# Reading an antibody interface on Immunity protein 48

The target is Immunity protein 48 from Paenibacillaceae, possibly a single domain of it: MTDFLSEHKFEGLKVNHVSRELRLFSNELFELIGIRFEDTSELERQVIAAFCFGALNAIVQRDELNQPQAHALIVALLINEFKYSEKQAVDFAEDLIHATHKEYHPVMNAIIHRGIDGHYQYEKNMLDDLRSNILEVINTVKKKA

The starting binder is an antibody Fv: VH: QVQLQESGPGLVKPSETLSLTCTVSGFSSSSTDYHWVRQAPGKGLEWLGVIYISGKTTYNTPFTSRLTISVDTSKNQFSLKLSSVTAADTAVYYCARAPLDYMDHWGQGTLVTVSS VL: EIVLTQSPDFQSVTPKEKVTITCRASQSVSTALHWYQQKPDQSPKLLIKHATTLLSGIPSRFSGSGSGTDFTLTINSLEAEDAATYYCQQAYSWPETFGQGTKLEIK

This is the structural model for those sequences.
Amino acid sequence: MTDFLSEHKFEGLKVNHVSRELRLFSNELFELIGIRFEDTSELERQVIAAFCFGALNAIVQRDELNQPQAHALIVALLINEFKYSEKQAVDFAEDLIHATHKEYHPVMNAIIHRGIDGHYQYEKNMLDDLRSNILEVINTVKKKA
Amino acid sequence: QVQLQESGPGLVKPSETLSLTCTVSGFSSSSTDYHWVRQAPGKGLEWLGVIYISGKTTYNTPFTSRLTISVDTSKNQFSLKLSSVTAADTAVYYCARAPLDYMDHWGQGTLVTVSS
Amino acid sequence: EIVLTQSPDFQSVTPKEKVTITCRASQSVSTALHWYQQKPDQSPKLLIKHATTLLSGIPSRFSGSGSGTDFTLTINSLEAEDAATYYCQQAYSWPETFGQGTKLEIK
């Protein structure tokens, strides 16, 4: 009989592992872009965050995370890596979750899907392709001004 | 510079499967959405579906039972298979890339004729 | 699905004149509306993305306007090379759809 504490510890380790993977992914994006977080504009931060949310969606499917776990992970990412307040992080997480439906925000939906592909590139160590991916997204969004 | 090229048989018999390949060249850098669009002779453009390099797809509703879009990232190729074709499937078939929600690069198109 | 209705279907135009093509969506597509040019025996070419944003390398005589359900493509001072069929396309919802096209010919 597997004891309850072993199962609870395993689930906690899985969530911690995903949280670390997301942080490493985020850090890799900033390295590839060549821009420090503190030098980014709010638009750039929102784009990079939506891209990372795409990566989280890929991980959620890969590791079969439940919705409370996925929600906690995106909110934590927005607070810890993107320096949003708790209220901003909760509000933005809701926007990102809604944007998984194209009609909510077609451009943000497209960025999330580019992030799903970005995670695939990251897992396959296709870093030149990942760099081209995120740079094209950022530059394309900035030209909309 | 990204370039897309469609290839496949120009003639397909009714009830058989139409099979096309889109090869992406110039740069294999892009993790973008790849679309298939067709145009019957003298008619307008009809969107068929989209695929991501992750393998996820979305198909136009009339085609969900007949259409399969797939990707081979090692070859920079996207494929289209349309089963049970009729004369109504005679068209020029295009592949296109979308960096976001718009198609900024298109292949030259390939005519597929469905005829006995 | 969202139906895009273009007007006119066909227009014969004198060079240097202003041309206006409209696209009406059956429901709001916000600004997720794009314009393509297709010359005879060629593939479509993106002119304008997101209703108003002109692509790099497209002549400034082309412009787009509108949001929601009513969109316009304008060609100021038509050139002979602009003889083509023009399509609007929405990317607001699945499936993506195109308008039926507007064919421009030079008199």

Numbering runs sequentially along each chain. Antibody residues are marked heavy or light, and unmarked residues belong to the target. All structures and shifts in binding here come from computation, with nothing measured at the bench.

The site is mostly helical. The heavy chain covers H113, R114, D117 and Y120, along with N133, E136 and T140, while the light chain meets K102, E103, P106 and V107. Each variant is ranked for predicted binding against the template, the best design so far, and its substitutions are kept only if it ranks higher.

## The loops around R114 and K102

What happens with heavy T32→Y and light W94→R? The threonine, in CDR-H1, grazes R114, D117 and E136, and the tryptophan, in CDR-L3, rests against K102.

Prediction: The variant ranks far lower. No reliable pose emerges, so contacts cannot explain the drop. Arginine might repel K102, but either substitution could be responsible.

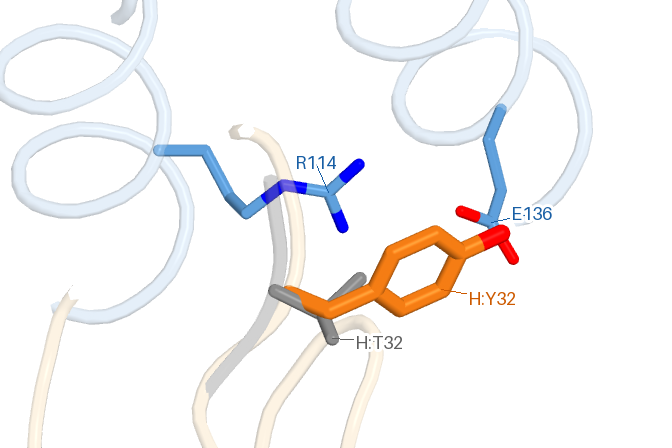
Heavy T32→Y near R114 and E136, overlaid on the earlier pose, with the old side chain gray, the new one orange and target residues blue. Throughout, dashed lines are the polar contacts of just the one model drawn; the text goes by what most predictions agree on, which may be fewer bonds.

How does heavy D33→P fare? This CDR-H1 aspartate sits close to another negative charge, D117.

Prediction: It ranks far higher and becomes the template. Proline lies against R114, as heavy T32 now does, though heavy S31 loses its hydrogen bond to N133. Relief of charge repulsion is the likely benefit, perhaps helped by a stiffer loop.

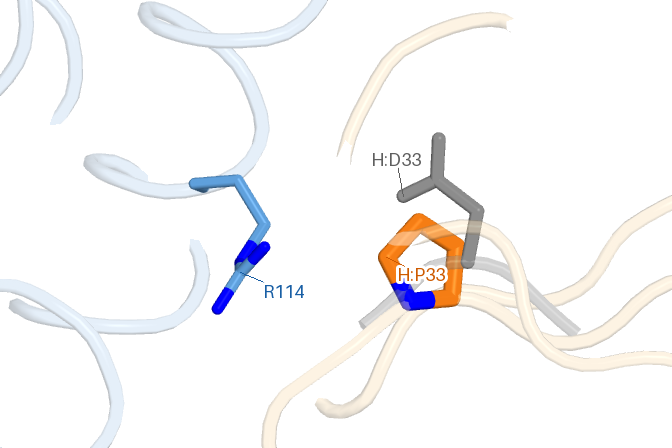
Heavy D33→P beside R114.

## The surface around D117

What does heavy I53→R do? This CDR-H2 isoleucine touches D117 and Y120, and its backbone hydrogen-bonds to D117.

Prediction: The design ranks far lower. Arginine keeps the backbone bond but loses Y120, and hydrogen bonds from heavy S54 to D117 and heavy K56 to H113 disappear. Fit seems to matter more here than offering D117 an opposite charge.

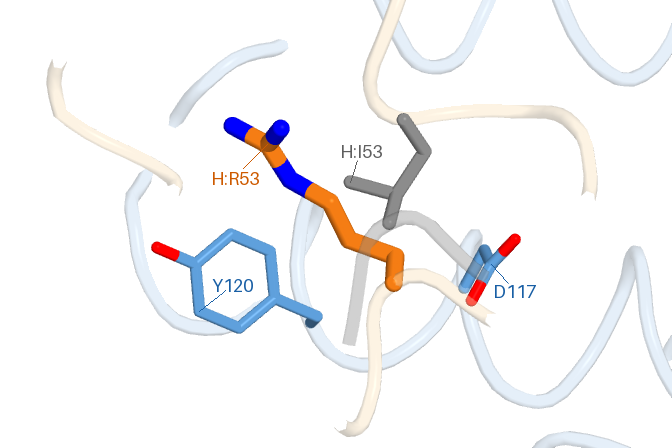
Heavy I53→R with D117 and Y120.

And heavy I53→F, which puts an aromatic ring in the same spot by D117 and Y120?

Prediction: This one ranks lower. Phenylalanine holds D117 and reaches Q121 and M126, but gives up Y120. A flat ring may suit this surface less well than a compact, branched chain.

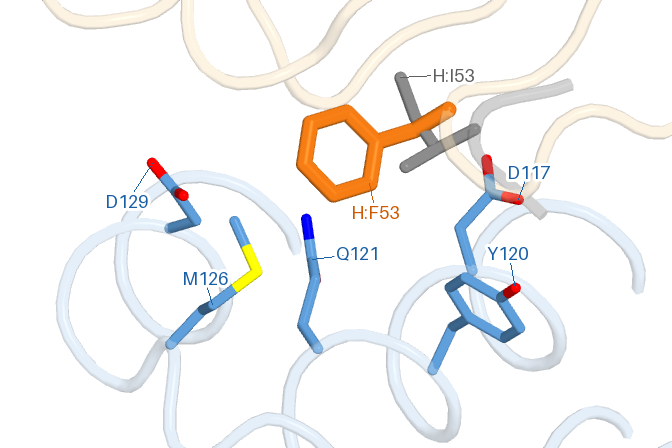
Heavy I53→F among D117, Y120, Q121 and M126.

What comes of pairing heavy S31→Q with heavy P99→W? The serine touches N133 and hydrogen-bonds to the D129 backbone, while the CDR-H3 proline's backbone bonds to R114.

Prediction: The pair ranks far lower. There is no dependable pose to inspect, so crowding by the larger side chains is only a guess.

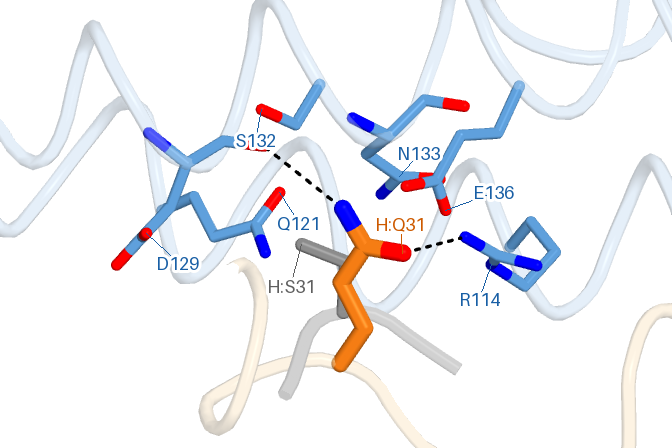
Heavy S31→Q near R114, D129 and N133.

How about heavy I53→H with light A32→I? The isoleucine being replaced contacts D117 and Y120, and the CDR-L1 alanine sits against P106.

Prediction: Together they rank lower. Light I32 still meets P106 and histidine still meets Y120, but heavy positions 53 and 54 each lose a hydrogen bond to D117. That loss plausibly contributes, though neither substitution is tested alone.

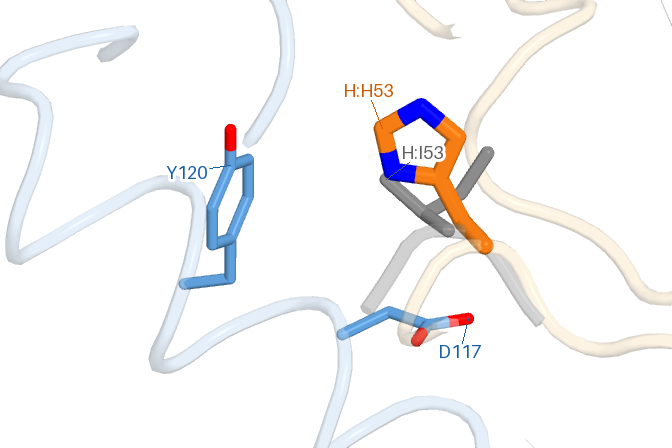
Heavy I53→H next to D117 and Y120.

Where does heavy T32→Y plus heavy I53→E land? In the template, the threonine leans on R114 and the isoleucine on D117 and Y120.

Prediction: It ranks far lower. Tyrosine touches R114 and E136, while glutamate keeps the isoleucine's partners but brings a negative charge close to D117. Repulsion is a likely cost, and the tyrosine's bulk may be another.

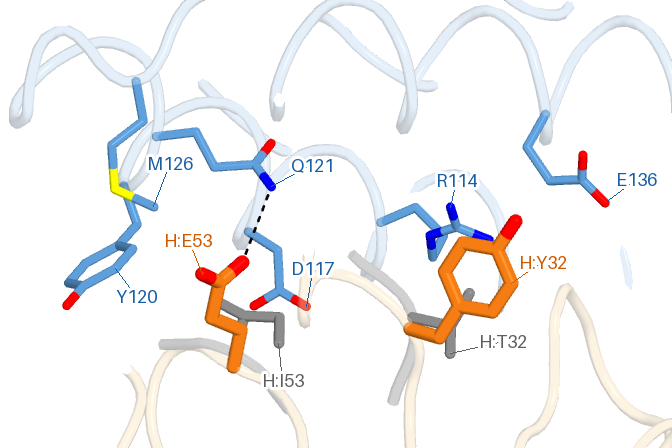
Heavy I53→E and heavy T32→Y with R114, D117, Y120 and E136.

What if heavy S31→Q comes with heavy Y52→L? The serine contacts D129 and N133, and the CDR-H2 tyrosine lies against H113.

Prediction: The result ranks far lower. The antibody adopts a different pose, with glutamine at R36 and leucine at E31. This suggests that the original fit is disrupted, without showing which substitution does it.

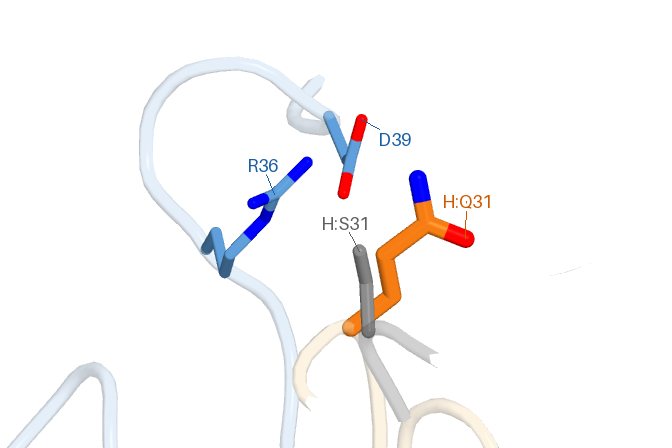
Heavy S31→Q near R36 and D39, with the old binder overlaid on the new pose.

What follows from heavy S31→Y and heavy S54→N? The first serine meets D129 and N133, and the second hydrogen-bonds to D117 through both backbone and side chain.

Prediction: This combination ranks far lower. Tyrosine spreads across R114, Q121, D129, S132 and N133, but asparagine only brushes I116 and D117. The broader contact apparently cannot make up for the lost bonds, or itself crowds the loops.

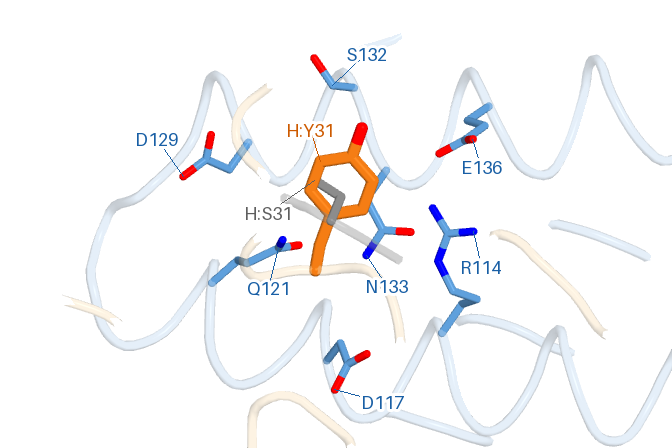
Heavy S31→Y amid R114, Q121, D129, S132 and N133.

## From H113 across to E136

How does heavy Y52→Q do on its own, replacing the ring that lies against H113?

Prediction: It ranks lower. Glutamine still touches H113, but heavy K56 loses its hydrogen bond there. A flexible amide probably supports the histidine less well than an aromatic face.

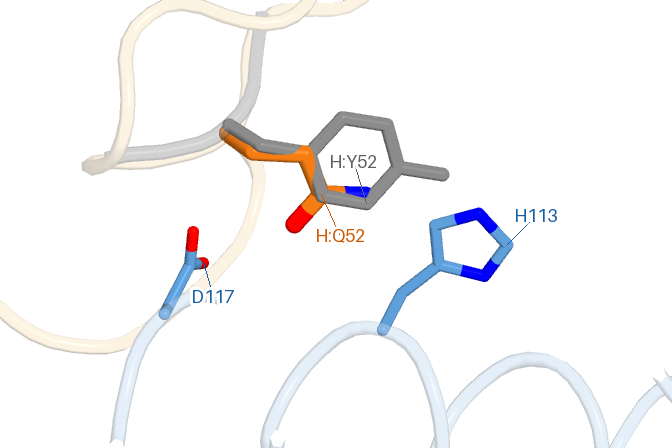
Heavy Y52→Q beside H113 and D117.

What is the effect of heavy R97→Y? This CDR-H3 arginine forms a salt bridge with E136.

Prediction: The tyrosine variant ranks lower. It hydrogen-bonds to R114 and E136, but the salt bridge is gone, as is a bond from heavy S54 to D117. Neutral hydrogen bonds seem an incomplete replacement for the charge pair.

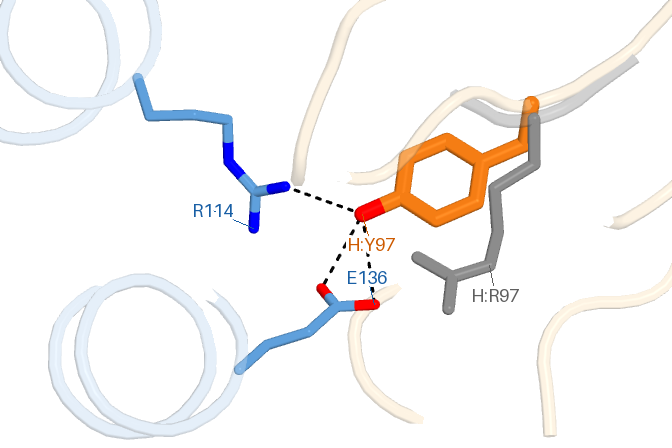
Heavy R97→Y with R114 and E136.

## CDR-H1 and the edges of the site

What do heavy S28→H and heavy T32→H do together? The serine skims S132, and the threonine rests on R114.

Prediction: The double histidine ranks lower. Heavy H28 settles against S132, while heavy H32 leaves R114 to hydrogen-bond with E136. The added contacts offer no clear explanation for the decline.

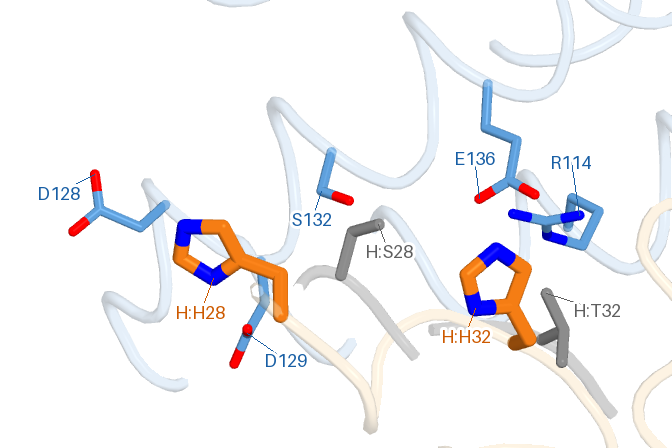
Heavy T32→H and heavy S28→H near R114, S132 and E136.

What about heavy S28→E and heavy T32→L, at those same positions by S132 and R114?

Prediction: These rank far lower. The pose shifts, neither new residue keeps a steady contact, and interactions with Y120, H113 and V107 are lost elsewhere. The altered loop may no longer fit its original seat.

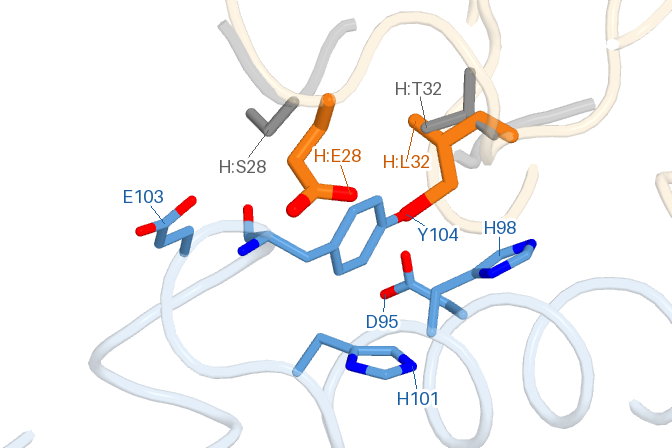
Heavy T32→L and heavy S28→E with H98, H101, E103 and Y104, the old binder overlaid on the new pose.

How does heavy T32→N fare alongside light S56→Y? The threonine contacts R114, while the CDR-L2 serine just reaches A145.

Prediction: The variant ranks lower. Asparagine hydrogen-bonds to R114 and E136, tyrosine finds no lasting partner, and light T53 loses A145. The cost could lie in either chain.

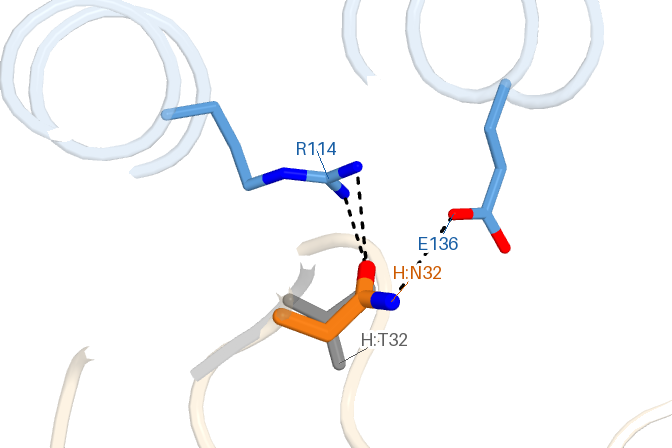
Heavy T32→N next to R114 and E136.

And heavy T32→Y with light L54→A? The threonine again starts against R114, and the CDR-L2 leucine has only a glancing contact with A145.

Prediction: This pairing also ranks lower. Alanine makes no steady contact. Tyrosine touches R114 and hydrogen-bonds to E136, while heavy R97 loses its salt bridge, suggesting that the two compete for that glutamate.

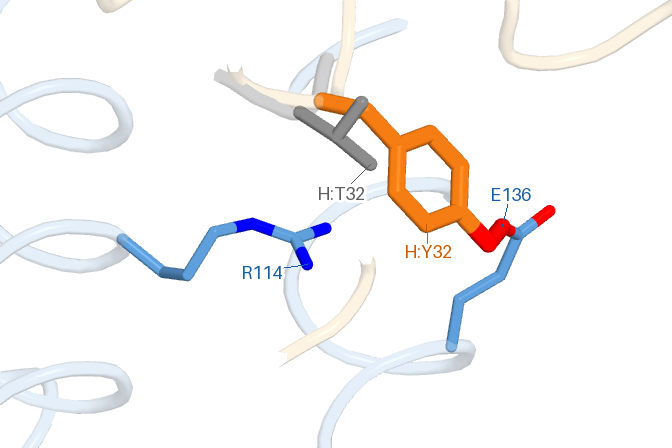
Heavy T32→Y beside R114 and E136.

## The helix face at H113 and I116

What happens when heavy T32→G joins heavy Y52→W? The threonine sits against R114 and the tyrosine against H113.

Prediction: The pair ranks higher, and both substitutions join heavy P33 in the template. Tryptophan spans H113 and D117, glycine lightly touches R114 and D117, and heavy I53 gains Q121, though heavy R97 comes near the like-charged R114. A broader ring and a less crowded loop may let the antibody settle closer, but their contributions cannot be separated.

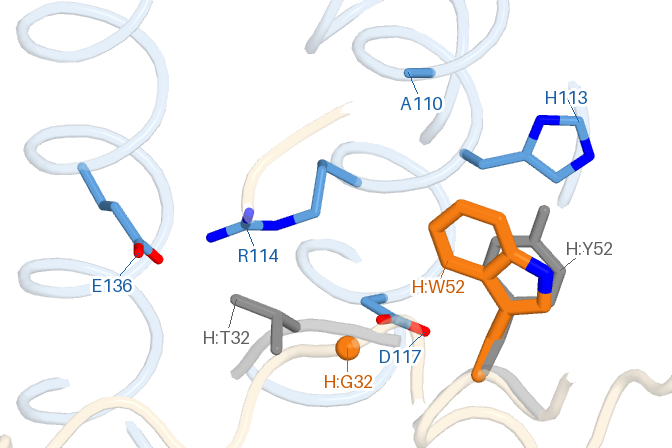
Heavy Y52→W and heavy T32→G with H113, R114 and D117.

What do heavy K56→I and heavy T58→Y bring to CDR-H2? The lysine lies against H113, and the threonine has no regular contact with the target.

Prediction: The design ranks higher, and both are kept. Isoleucine touches H113 and I116, tyrosine hydrogen-bonds to H113, and heavy S54 also meets I116. Nonpolar cover for I116 and a polar partner for the histidine may both help.

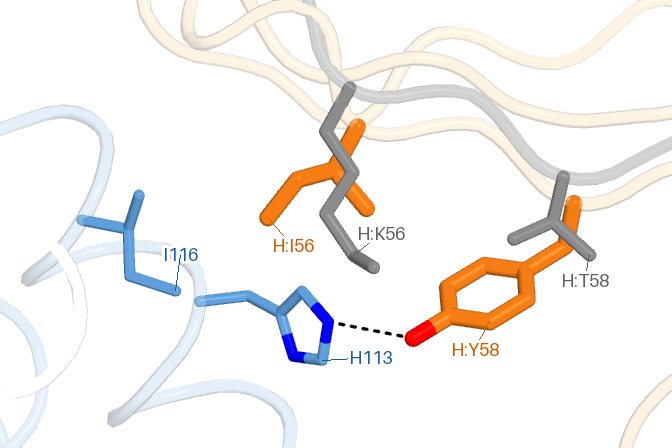
Heavy K56→I and heavy T58→Y beside H113 and I116.

## The whole interface

The best design carries heavy T32→G, D33→P, Y52→W, K56→I and T58→Y, with the light chain unchanged. It ranks far higher than the start in predicted binding, and its interface is modelled with confidence.

Its sequence is: VH: QVQLQESGPGLVKPSETLSLTCTVSGFSSSSGPYHWVRQAPGKGLEWLGVIWISGITYYNTPFTSRLTISVDTSKNQFSLKLSSVTAADTAVYYCARAPLDYMDHWGQGTLVTVSS VL: EIVLTQSPDFQSVTPKEKVTITCRASQSVSTALHWYQQKPDQSPKLLIKHATTLLSGIPSRFSGSGSGTDFTLTINSLEAEDAATYYCQQAYSWPETFGQGTKLEIK

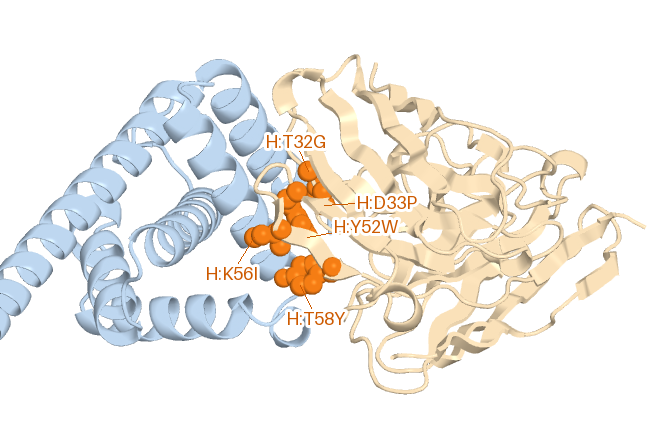
The final complex, with the target pale blue, the binder pale orange and side chains that differ from the start as orange spheres.

The predictions favor surrounding D117 with hydrogen bonds while keeping acidic side chains away from it. That means proline at heavy 33, branched nonpolar isoleucine at heavy 53 and a small serine at heavy 54. Nearby, they favor a broad aromatic at heavy 52 together with glycine at heavy 32, whose backbone bonds to R114 and D117 in the final model. H113 and I116 suit another pair, a nonpolar side chain at heavy 56 and a hydrogen-bonding tyrosine at heavy 58.

Charge pairs flank this core: heavy R97 with E136, and light E96 with K102. Heavy L100 covers A110, I111, V137 and T140, although neither it nor light E96 is varied here.

Larger side chains at heavy 31 and 32 look best avoided. Every variant carrying one ranks lower, even when it adds contacts, though each also carries a second substitution.